# Designing a minibinder against a head decoration protein

The target is a head decoration protein from Rhodospirillales.

Target sequence: MLDVQTYDPNELFTGSFPRHTQPMTIAAGQTLAALSVLGRETDTGALKLSDAGAADGSETPVAILLAATDTTGGAAQAPVYLAGCFNPELLVFGPGHDAATVKAAFLGTPMFLRAPL

Starting binder sequence: SSDVDKLLNVDKLDDDPKAAAKAWVDAINKYFGAADGDESADDAAGGNMTVEQAIELTRRVMAKVGITQDELLDLAEEVLAAS

Predicted structure:
Amino acid sequence: MLDVQTYDPNELFTGSFPRHTQPMTIAAGQTLAALSVLGRETDTGALKLSDAGAADGSETPVAILLAATDTTGGAAQAPVYLAGCFNPELLVFGPGHDAATVKAAFLGTPMFLRAPL
Amino acid sequence: SSDVDKLLNVDKLDDDPKAAAKAWVDAINKYFGAADGDESADDAAGGNMTVEQAIELTRRVMAKVGITQDELLDLAEEVLAAS
């Protein structure tokens, strides 16, 4: 039976659409868990945990962080996913966001959310 | 205006959603992933695609053929699985 892929409900990637990653600047002052959903500040291009109440552009989710990253000592580069199909049950959401709001924000982008079976 | 039409001319895509999704997958995989990696494929005409261009392209493809995000994902997976 277990030929191959059985189903780990913790699997991050829930489809075959390939993921694409890129290093990007994480804004200073962040303490981020792996798989945090990030928004981008319009003025600087830096990423931070997406807070739906923000007004600097980062209120709109655009990326998912690969690994835990701490920028309390200053901004730093970290790899992020900019395309792919992801299990929303594993993501870490900022204030005011959840799987539904982030899926809605990803409409029209190559970032997809799809739960495992 | 951005140069999205140079990356993929959406207006000239076939109206068949599967064909449009294939063109979209090919463009995303070729242009978006080459920003730094090494996917610097030797295609002479290709260029990198910014995050903003990828979003615009995705929205235009969905609008051209009248599909939702979930339908685009299903078609993209079908295209990637085709042999």
């Amino acid at each position: 039976m277990l030929d191959v892929q059985t189903y780990d409900p913790n699997e991050l990637f829930t489809g075959s659409f390939p993921r694409h990653t890129q290093p990007m600047t994480i804004a200073a002052g962040q303490t981020l868990a792996a798989l945090s959903v990030l928004g981008r500040e319009t003025d600087t291009g830096a990423l931070k945990l997406s807070d739906a109440g923000a007004a600097d552009g980062s209120e709109t989710p655009v990326a998912i962080l690969l690994a835990a990253t701490d920028t309390t000592g200053g901004a730093a580069q970290a790899p992020v996913y900019l395309a792919g199909c992801f299990n929303p049950e594993l993501l870490v959401f900022g204030p005011g966001h959840d799987a539904a709001t982030v899926k809605a924000a990803f409409l029209g982008t190559p970032m997809f959310l799809r739960a495992p079976l | 205006s951005s140069d999205v039409d140079k990356l993929l001319n959406v207006d000239k895509l076939d109206d068949d959603p599967k064909a449009a999704a294939k063109a979209w997958v090919d463009a995303i995989n070729k242009y978006f992933g080459a920003a730094d990696g090494d996917e610097s494929a030797d295609d002479a005409a290709g260029g990198n695609m910014t995050v903003e261009q990828a979003i615009e392209l995705t929205r235009r493809v969905m609008a051209k053929v009248g599909i939702t995000q979930d339908e685009l994902l299903d078609l993209a997976e079908e295209v990637l699985a085709a042999s």

All structures and outcomes described here are computational predictions, and none comes from an experiment.

## Helix 3 and the loop after helix 1

What happens when the starting binder takes I28P/D70M/L80F together?

Prediction: The design ranks lower than the start, and the model cannot place it reliably on the target. Originally, binder I28 grazes target F17 and H20, D70 forms a salt bridge with target K103, and L80 rests against F17. Proline may disrupt helix 1, methionine cannot pair with a charge, and phenylalanine adds bulk, but their effects cannot be separated here.

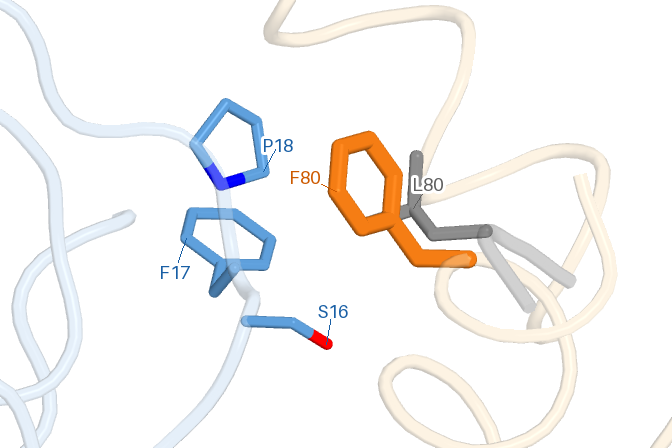
The L80F change beside target S16, F17 and P18, with the old side chain in gray, the new one in orange and target residues in blue. In every panel, a dashed line is a polar contact in that particular model; the text follows the consensus of the predictions, so the two can differ.

How does L80F fare alone on the starting binder?

Prediction: It underperforms in silico, again without a dependable binding pose. Leucine on helix 3 lies against target F17, and a rigid aromatic ring may fit that space poorly. This change is enough to unsettle the complex, though that does not clear the other two.

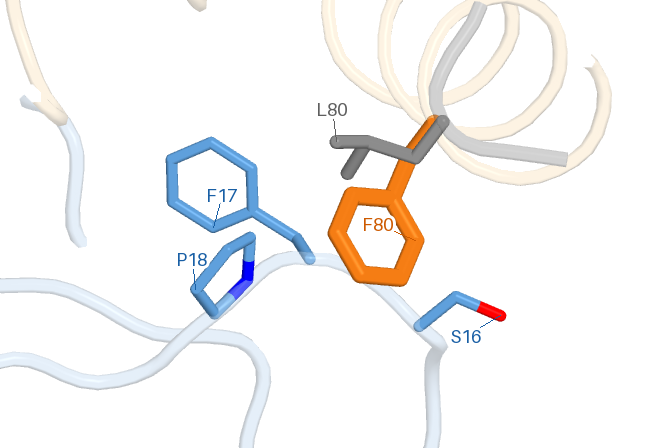
Binder L80F shown with target S16, F17 and P18.

What does reversing a charge on helix 3 with E77R do?

Prediction: The change is expected to reduce affinity, and the binder's placement becomes uncertain. Binder E77 touches target G15, hydrogen bonds to the backbone of S16 and forms a salt bridge with R114. Arginine would bring a positive charge near R114 and could not accept a backbone hydrogen bond, which plausibly explains the drop.

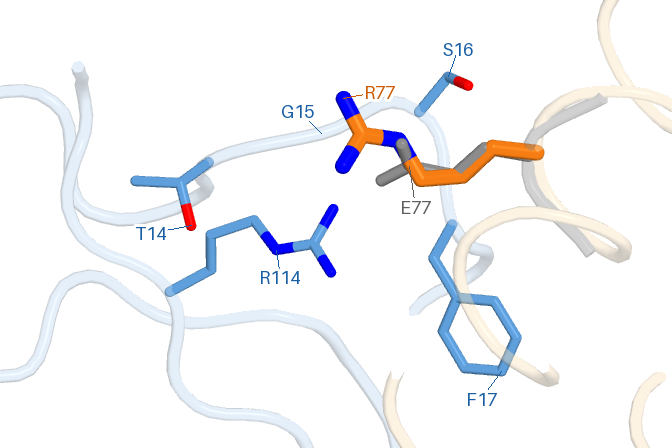
Binder E77R shown with target T14, G15, S16, F17 and R114.

What comes of G33H, in the loop after helix 1?

Prediction: The design ranks about level with the start and is not kept. Binder G33 only brushes target H20, and histidine finds no lasting contact, so the added side chain seems to offer little.

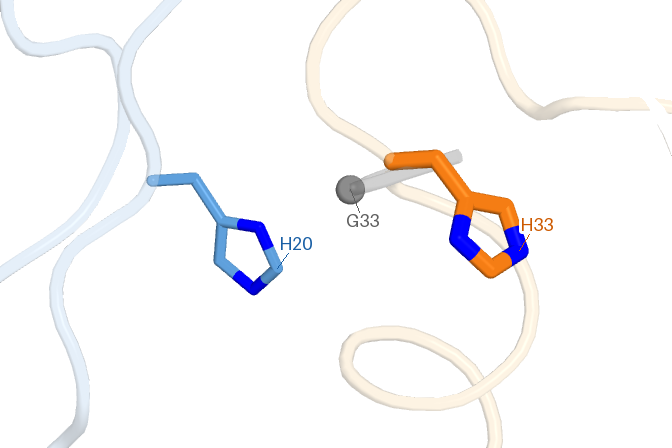
Binder G33H shown with target H20.

How does the starting binder respond to F32M/A54L/Q69E?

Prediction: It ranks lower, with no trustworthy pose. Binder F32 had nestled against target H20, L82 and A83, and A54 against P110. Binder Q69 had hydrogen bonded to the backbone of target F106, G108, T109 and M111 while touching L107 and F112. Removing a ring, enlarging a small residue or putting a charge among backbone groups could each be responsible.

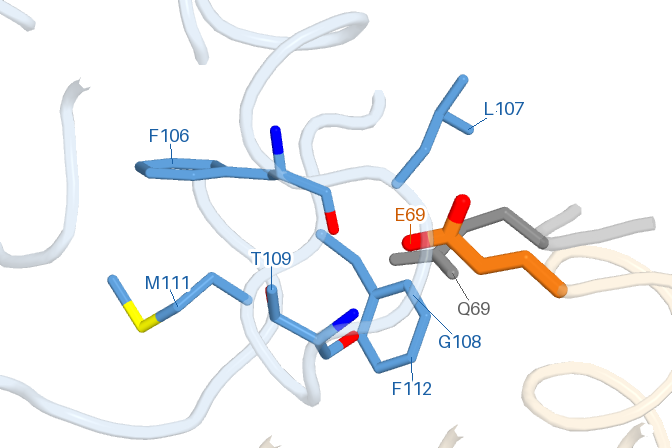
Binder Q69E shown with target F106, L107, G108, T109, M111 and F112.

## Helix 1, its loop and helix 2

What follows from exchanging one aromatic residue for another with W24Y?

Prediction: This design outperforms the start in silico by a wide margin and becomes the current lead. Tryptophan on helix 1 touches target F17, P110 and F112, whereas tyrosine keeps only F17.

Elsewhere, binder N29 now meets target P18 and A76 meets F17. Binder E77 gains a hydrogen bond to the F17 backbone and gives up its salt bridge with R114. The smaller ring may let the binder settle more closely around the target's S16–P18 loop.

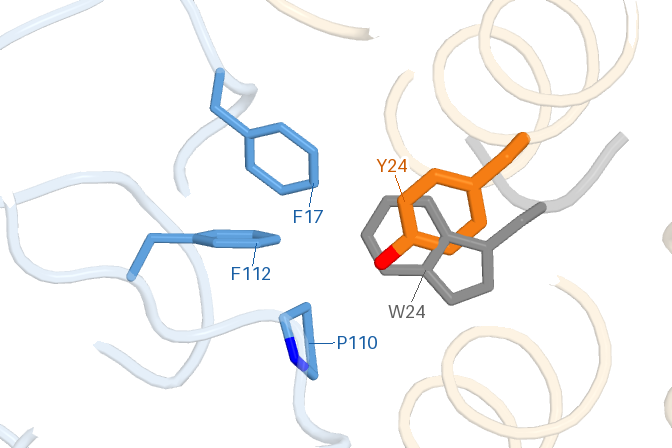
Binder W24Y shown with target F17, P110 and F112.

With Y24 in place, what is the effect of A34P?

Prediction: The design ranks higher and takes over as the current lead. Alanine in this binder loop has no consistent partner, while proline lies against target P18. Its ring supplies a small nonpolar surface and restricts the backbone, and either property might help.

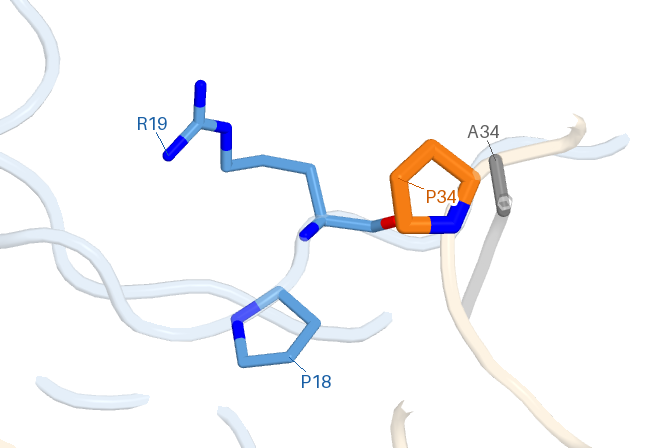
Binder A34P shown with target P18 and R19.

How does I55T, on helix 2, compare with the current lead?

Prediction: A large reduction in affinity is expected. Both isoleucine and threonine touch target T109, although binder P34 loses touch with target P18. The contacts alone do not account for so large a drop. Threonine is smaller, more polar and less suited to a helix, so it may cover T109 less well.

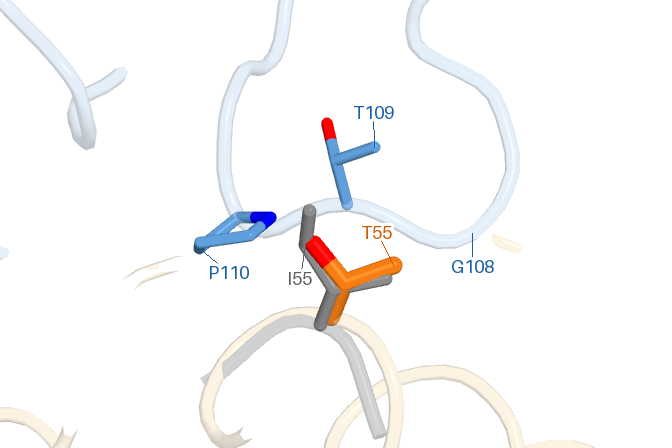
Binder I55T shown with target G108, T109 and P110.

What if the binder loop loses a methyl group through A35G?

Prediction: The ranking is essentially unchanged, and the current lead stays. Neither alanine nor glycine holds a contact with the target, which suggests that this side chain contributes little to the interface.

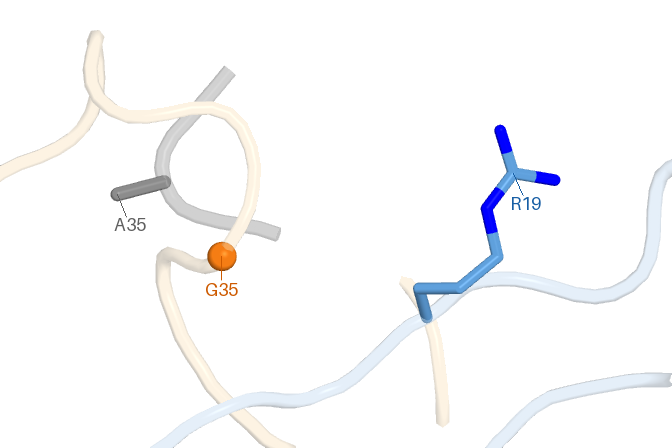
Binder A35G shown with target R19.

## Around target F17 and the F106–F112 stretch

Where does L80Y leave the design?

Prediction: It ranks far below the current lead, where binder L80 sits against target S16. Tyrosine keeps that contact and reaches P18, but binder I28 and P34 both lose their hold on P18. The ring seems to displace other parts of the binder. Together with L80F, this suggests that position 80 has little room for an aromatic side chain.

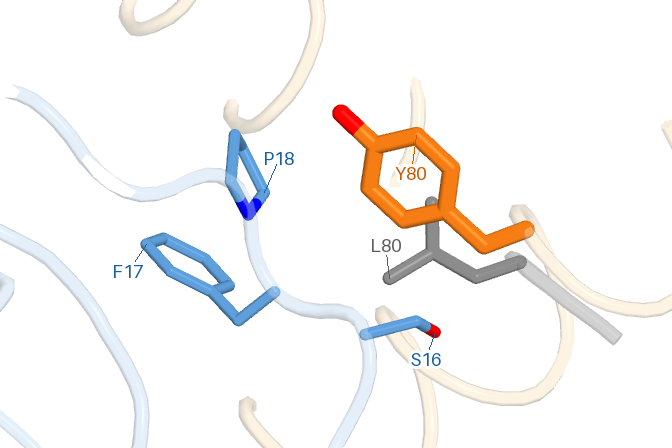
Binder L80Y shown with target S16, F17 and P18.

What does a nonpolar residue do at position 69, as in Q69I?

Prediction: The design underperforms severely in silico, and no convincing pose emerges. Glutamine on helix 3 hydrogen bonds to the target backbone at F106, G108, T109 and M111. Isoleucine's side chain can make none of those bonds, so it probably removes an anchor that positions the whole binder.

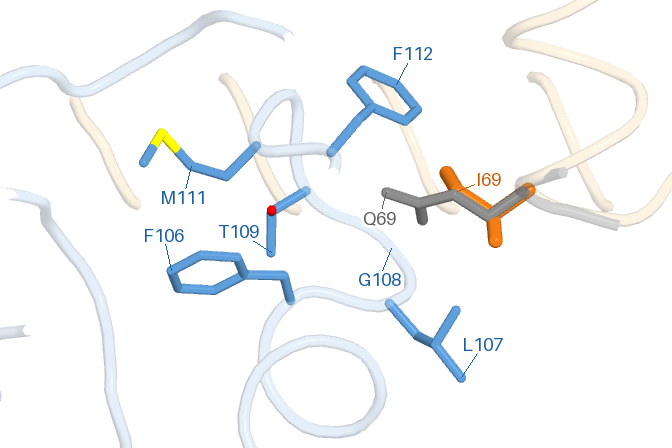
Binder Q69I shown with target F106, L107, G108, T109, M111 and F112.

How does helix 1 respond to I28Y?

Prediction: This change is expected to reduce affinity sharply. Binder I28 lies against target F17 and P18. Tyrosine keeps F17, reaches A83 and P110, and hydrogen bonds to the P18 backbone.

Meanwhile, binder N29 and P34 come away from P18, and Q69 loses its bond to the target's G108 backbone. The larger side chain appears to make its own contacts at the expense of the overall fit.

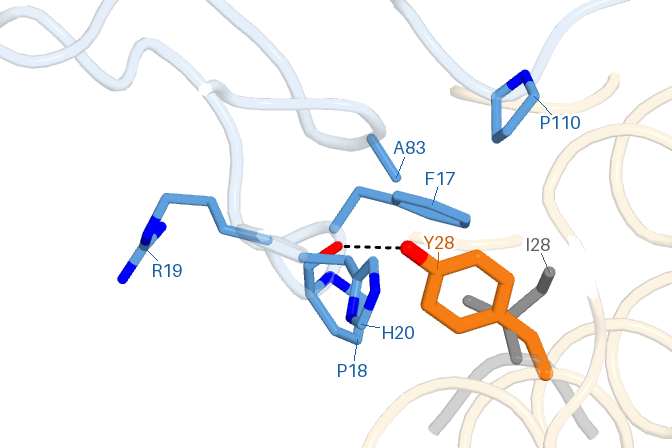
Binder I28Y shown with target F17, P18, R19, H20, A83 and P110.

What happens when Q69E is the only change to the current lead?

Prediction: The design ranks lower. Glutamate still touches target L107 and F112, but the backbone hydrogen bonds disappear. Binder L73 picks up target F17, and P34 leaves P18.

Glutamate has nearly the shape of glutamine but lacks the amide NH₂ that can donate to backbone carbonyls. Since isoleucine also lacks a donor, both results point to the amide as the important feature.

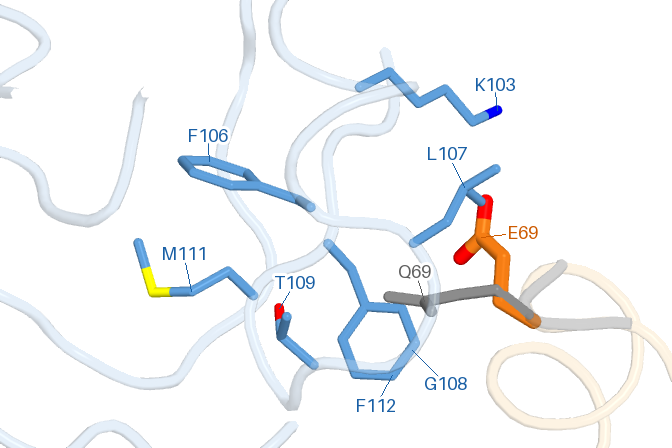
Binder Q69E shown with target K103, F106, L107, G108, T109, M111 and F112.

What is the result of A76G, within helix 3?

Prediction: It underperforms the current lead in silico. The methyl group of binder A76 touches target F17, and glycine leaves no steady contact there. Glycine also tends to loosen helices, so the cost may come from lost packing, added flexibility or both.

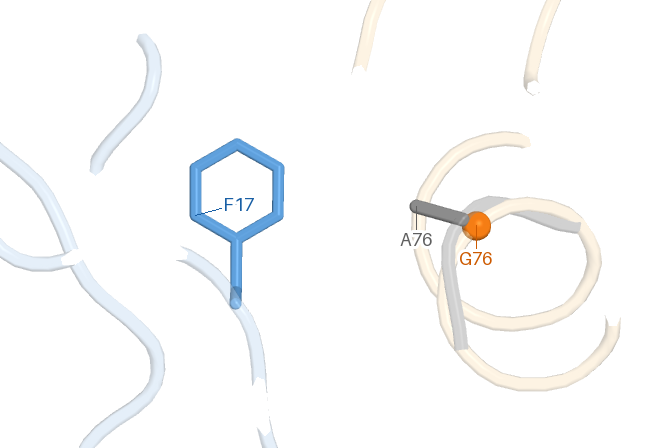
Binder A76G shown with target F17.

How does the isomer swap L73I compare?

Prediction: The two designs rank about equally, so leucine is retained. Both side chains meet target C85, F112 and R114. Isoleucine also reaches F17, and binder L72 comes against F112, with no clear benefit. This patch seems to accept either aliphatic shape.

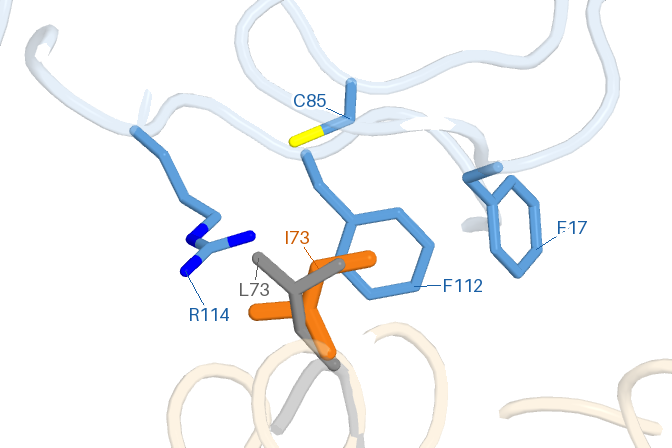
Binder L73I shown with target F17, C85, F112 and R114.

## The L82 patch and the S16–P18 loop

What does the combination F32Y/E39H/M62L bring?

Prediction: It is expected to enhance affinity, and all three changes enter the current lead. Binder Y32, like phenylalanine, lies against target H20, L82 and A83 and hydrogen bonds to H20 through its backbone. Loop position 39 has no stable target contact before or after, and position 62 on helix 2 still only skims target G108.

The contacts do not explain the gain, and no single change can take the credit. Binder P34 even loses target P18, so that contact appears dispensable.

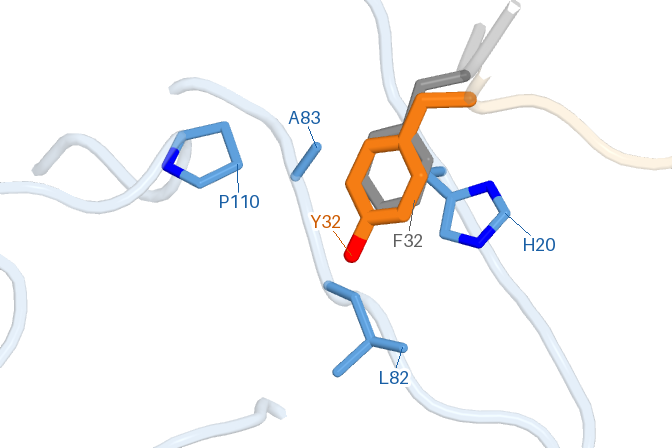
Binder F32Y shown with target H20, L82, A83 and P110.

How does the current lead fare with Y24E/D74Y/L80R?

Prediction: The design ranks much lower. Binder E24 still touches target F17, though without an aromatic ring. Binder Y74 has no steady partner, where aspartate formed a salt bridge with target R114. Binder R80 replaces leucine's packing against target S16 with a backbone hydrogen bond and reaches P18.

Elsewhere, binder V25 meets P18, E52 pairs with target R40, and E77 regains R114 while losing its bond to the F17 backbone. The new salt bridges evidently do not compensate, but the drop cannot be assigned to any one change.

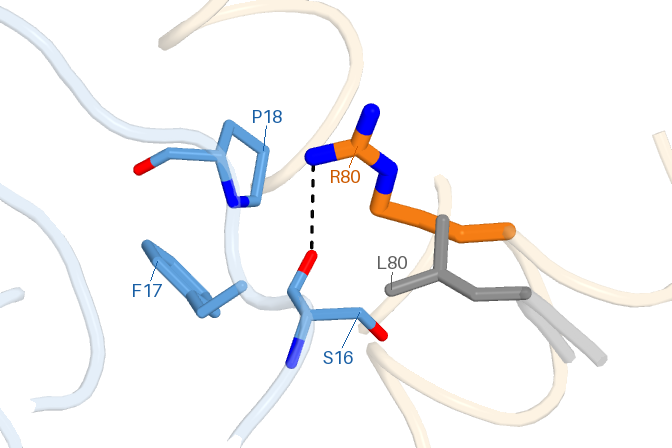
Binder L80R shown with target S16, F17 and P18.

What does V51T do on helix 2?

Prediction: The design performs about as well as the current lead in silico and is not adopted. Valine and threonine have similar shapes, and both rest against target L82. Unlike I55T, this change keeps the side chain's size, which may be why its hydroxyl is tolerated.

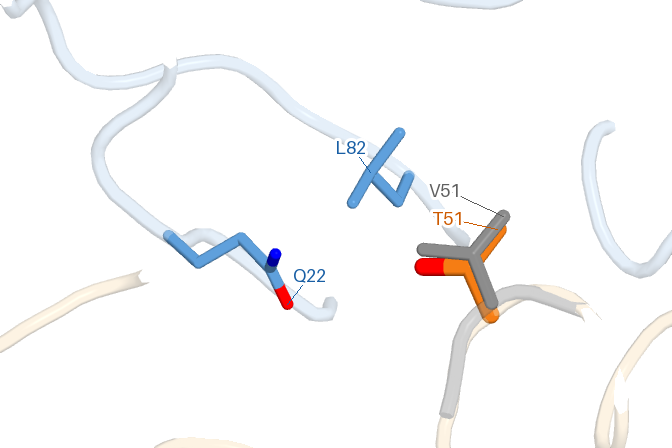
Binder V51T shown with target Q22 and L82.

## The complex as a whole

The best design carries W24Y/F32Y/A34P/E39H/M62L. It ranks far higher than the starting binder, and its interface is predicted with confidence.

Final binder sequence: SSDVDKLLNVDKLDDDPKAAAKAYVDAINKYYGPADGDHSADDAAGGNMTVEQAIELTRRVLAKVGITQDELLDLAEEVLAAS

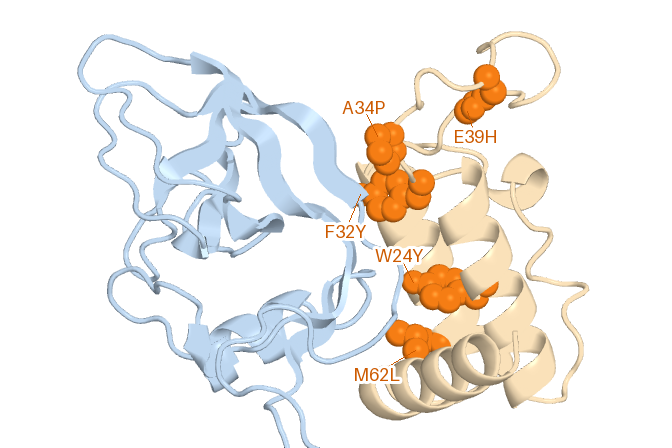
The whole final complex, with the target in pale blue, the binder in pale orange and the side chains that differ from the start as orange spheres.

## What this target wants from a binder

The predictions favor a glutamine at binder position 69, whose amide bonds to the target backbone between F106 and M111. Neither glutamate nor isoleucine replaces it. Nearby, leucine or isoleucine at 73 covers target C85, F112 and R114. Binder D70 and D74 pair with target K103 and R114, although neither is tested alone.

Around the target's S16–P18 loop, the predictions favor side chains that fit without crowding: tyrosine over tryptophan at binder position 24, isoleucine at 28, alanine at 76 and leucine at 80. Glutamate at 77 bonds to that loop's backbone, and proline at 34 ranks above alanine.

On the rest of the interface, an aromatic residue at binder position 32 covers target H20, L82 and A83, and valine or threonine serves at 51. Isoleucine at 55, along with T58 and R59, lines the target's G108–T109 segment.

The changes to avoid, as modelled, are aromatic rings at 80, tyrosine at 28, threonine at 55, glycine at 76, arginine at 77 and loss of the amide at 69. Extra contacts from a larger side chain are a poor trade when they pull the rest of the binder off the target.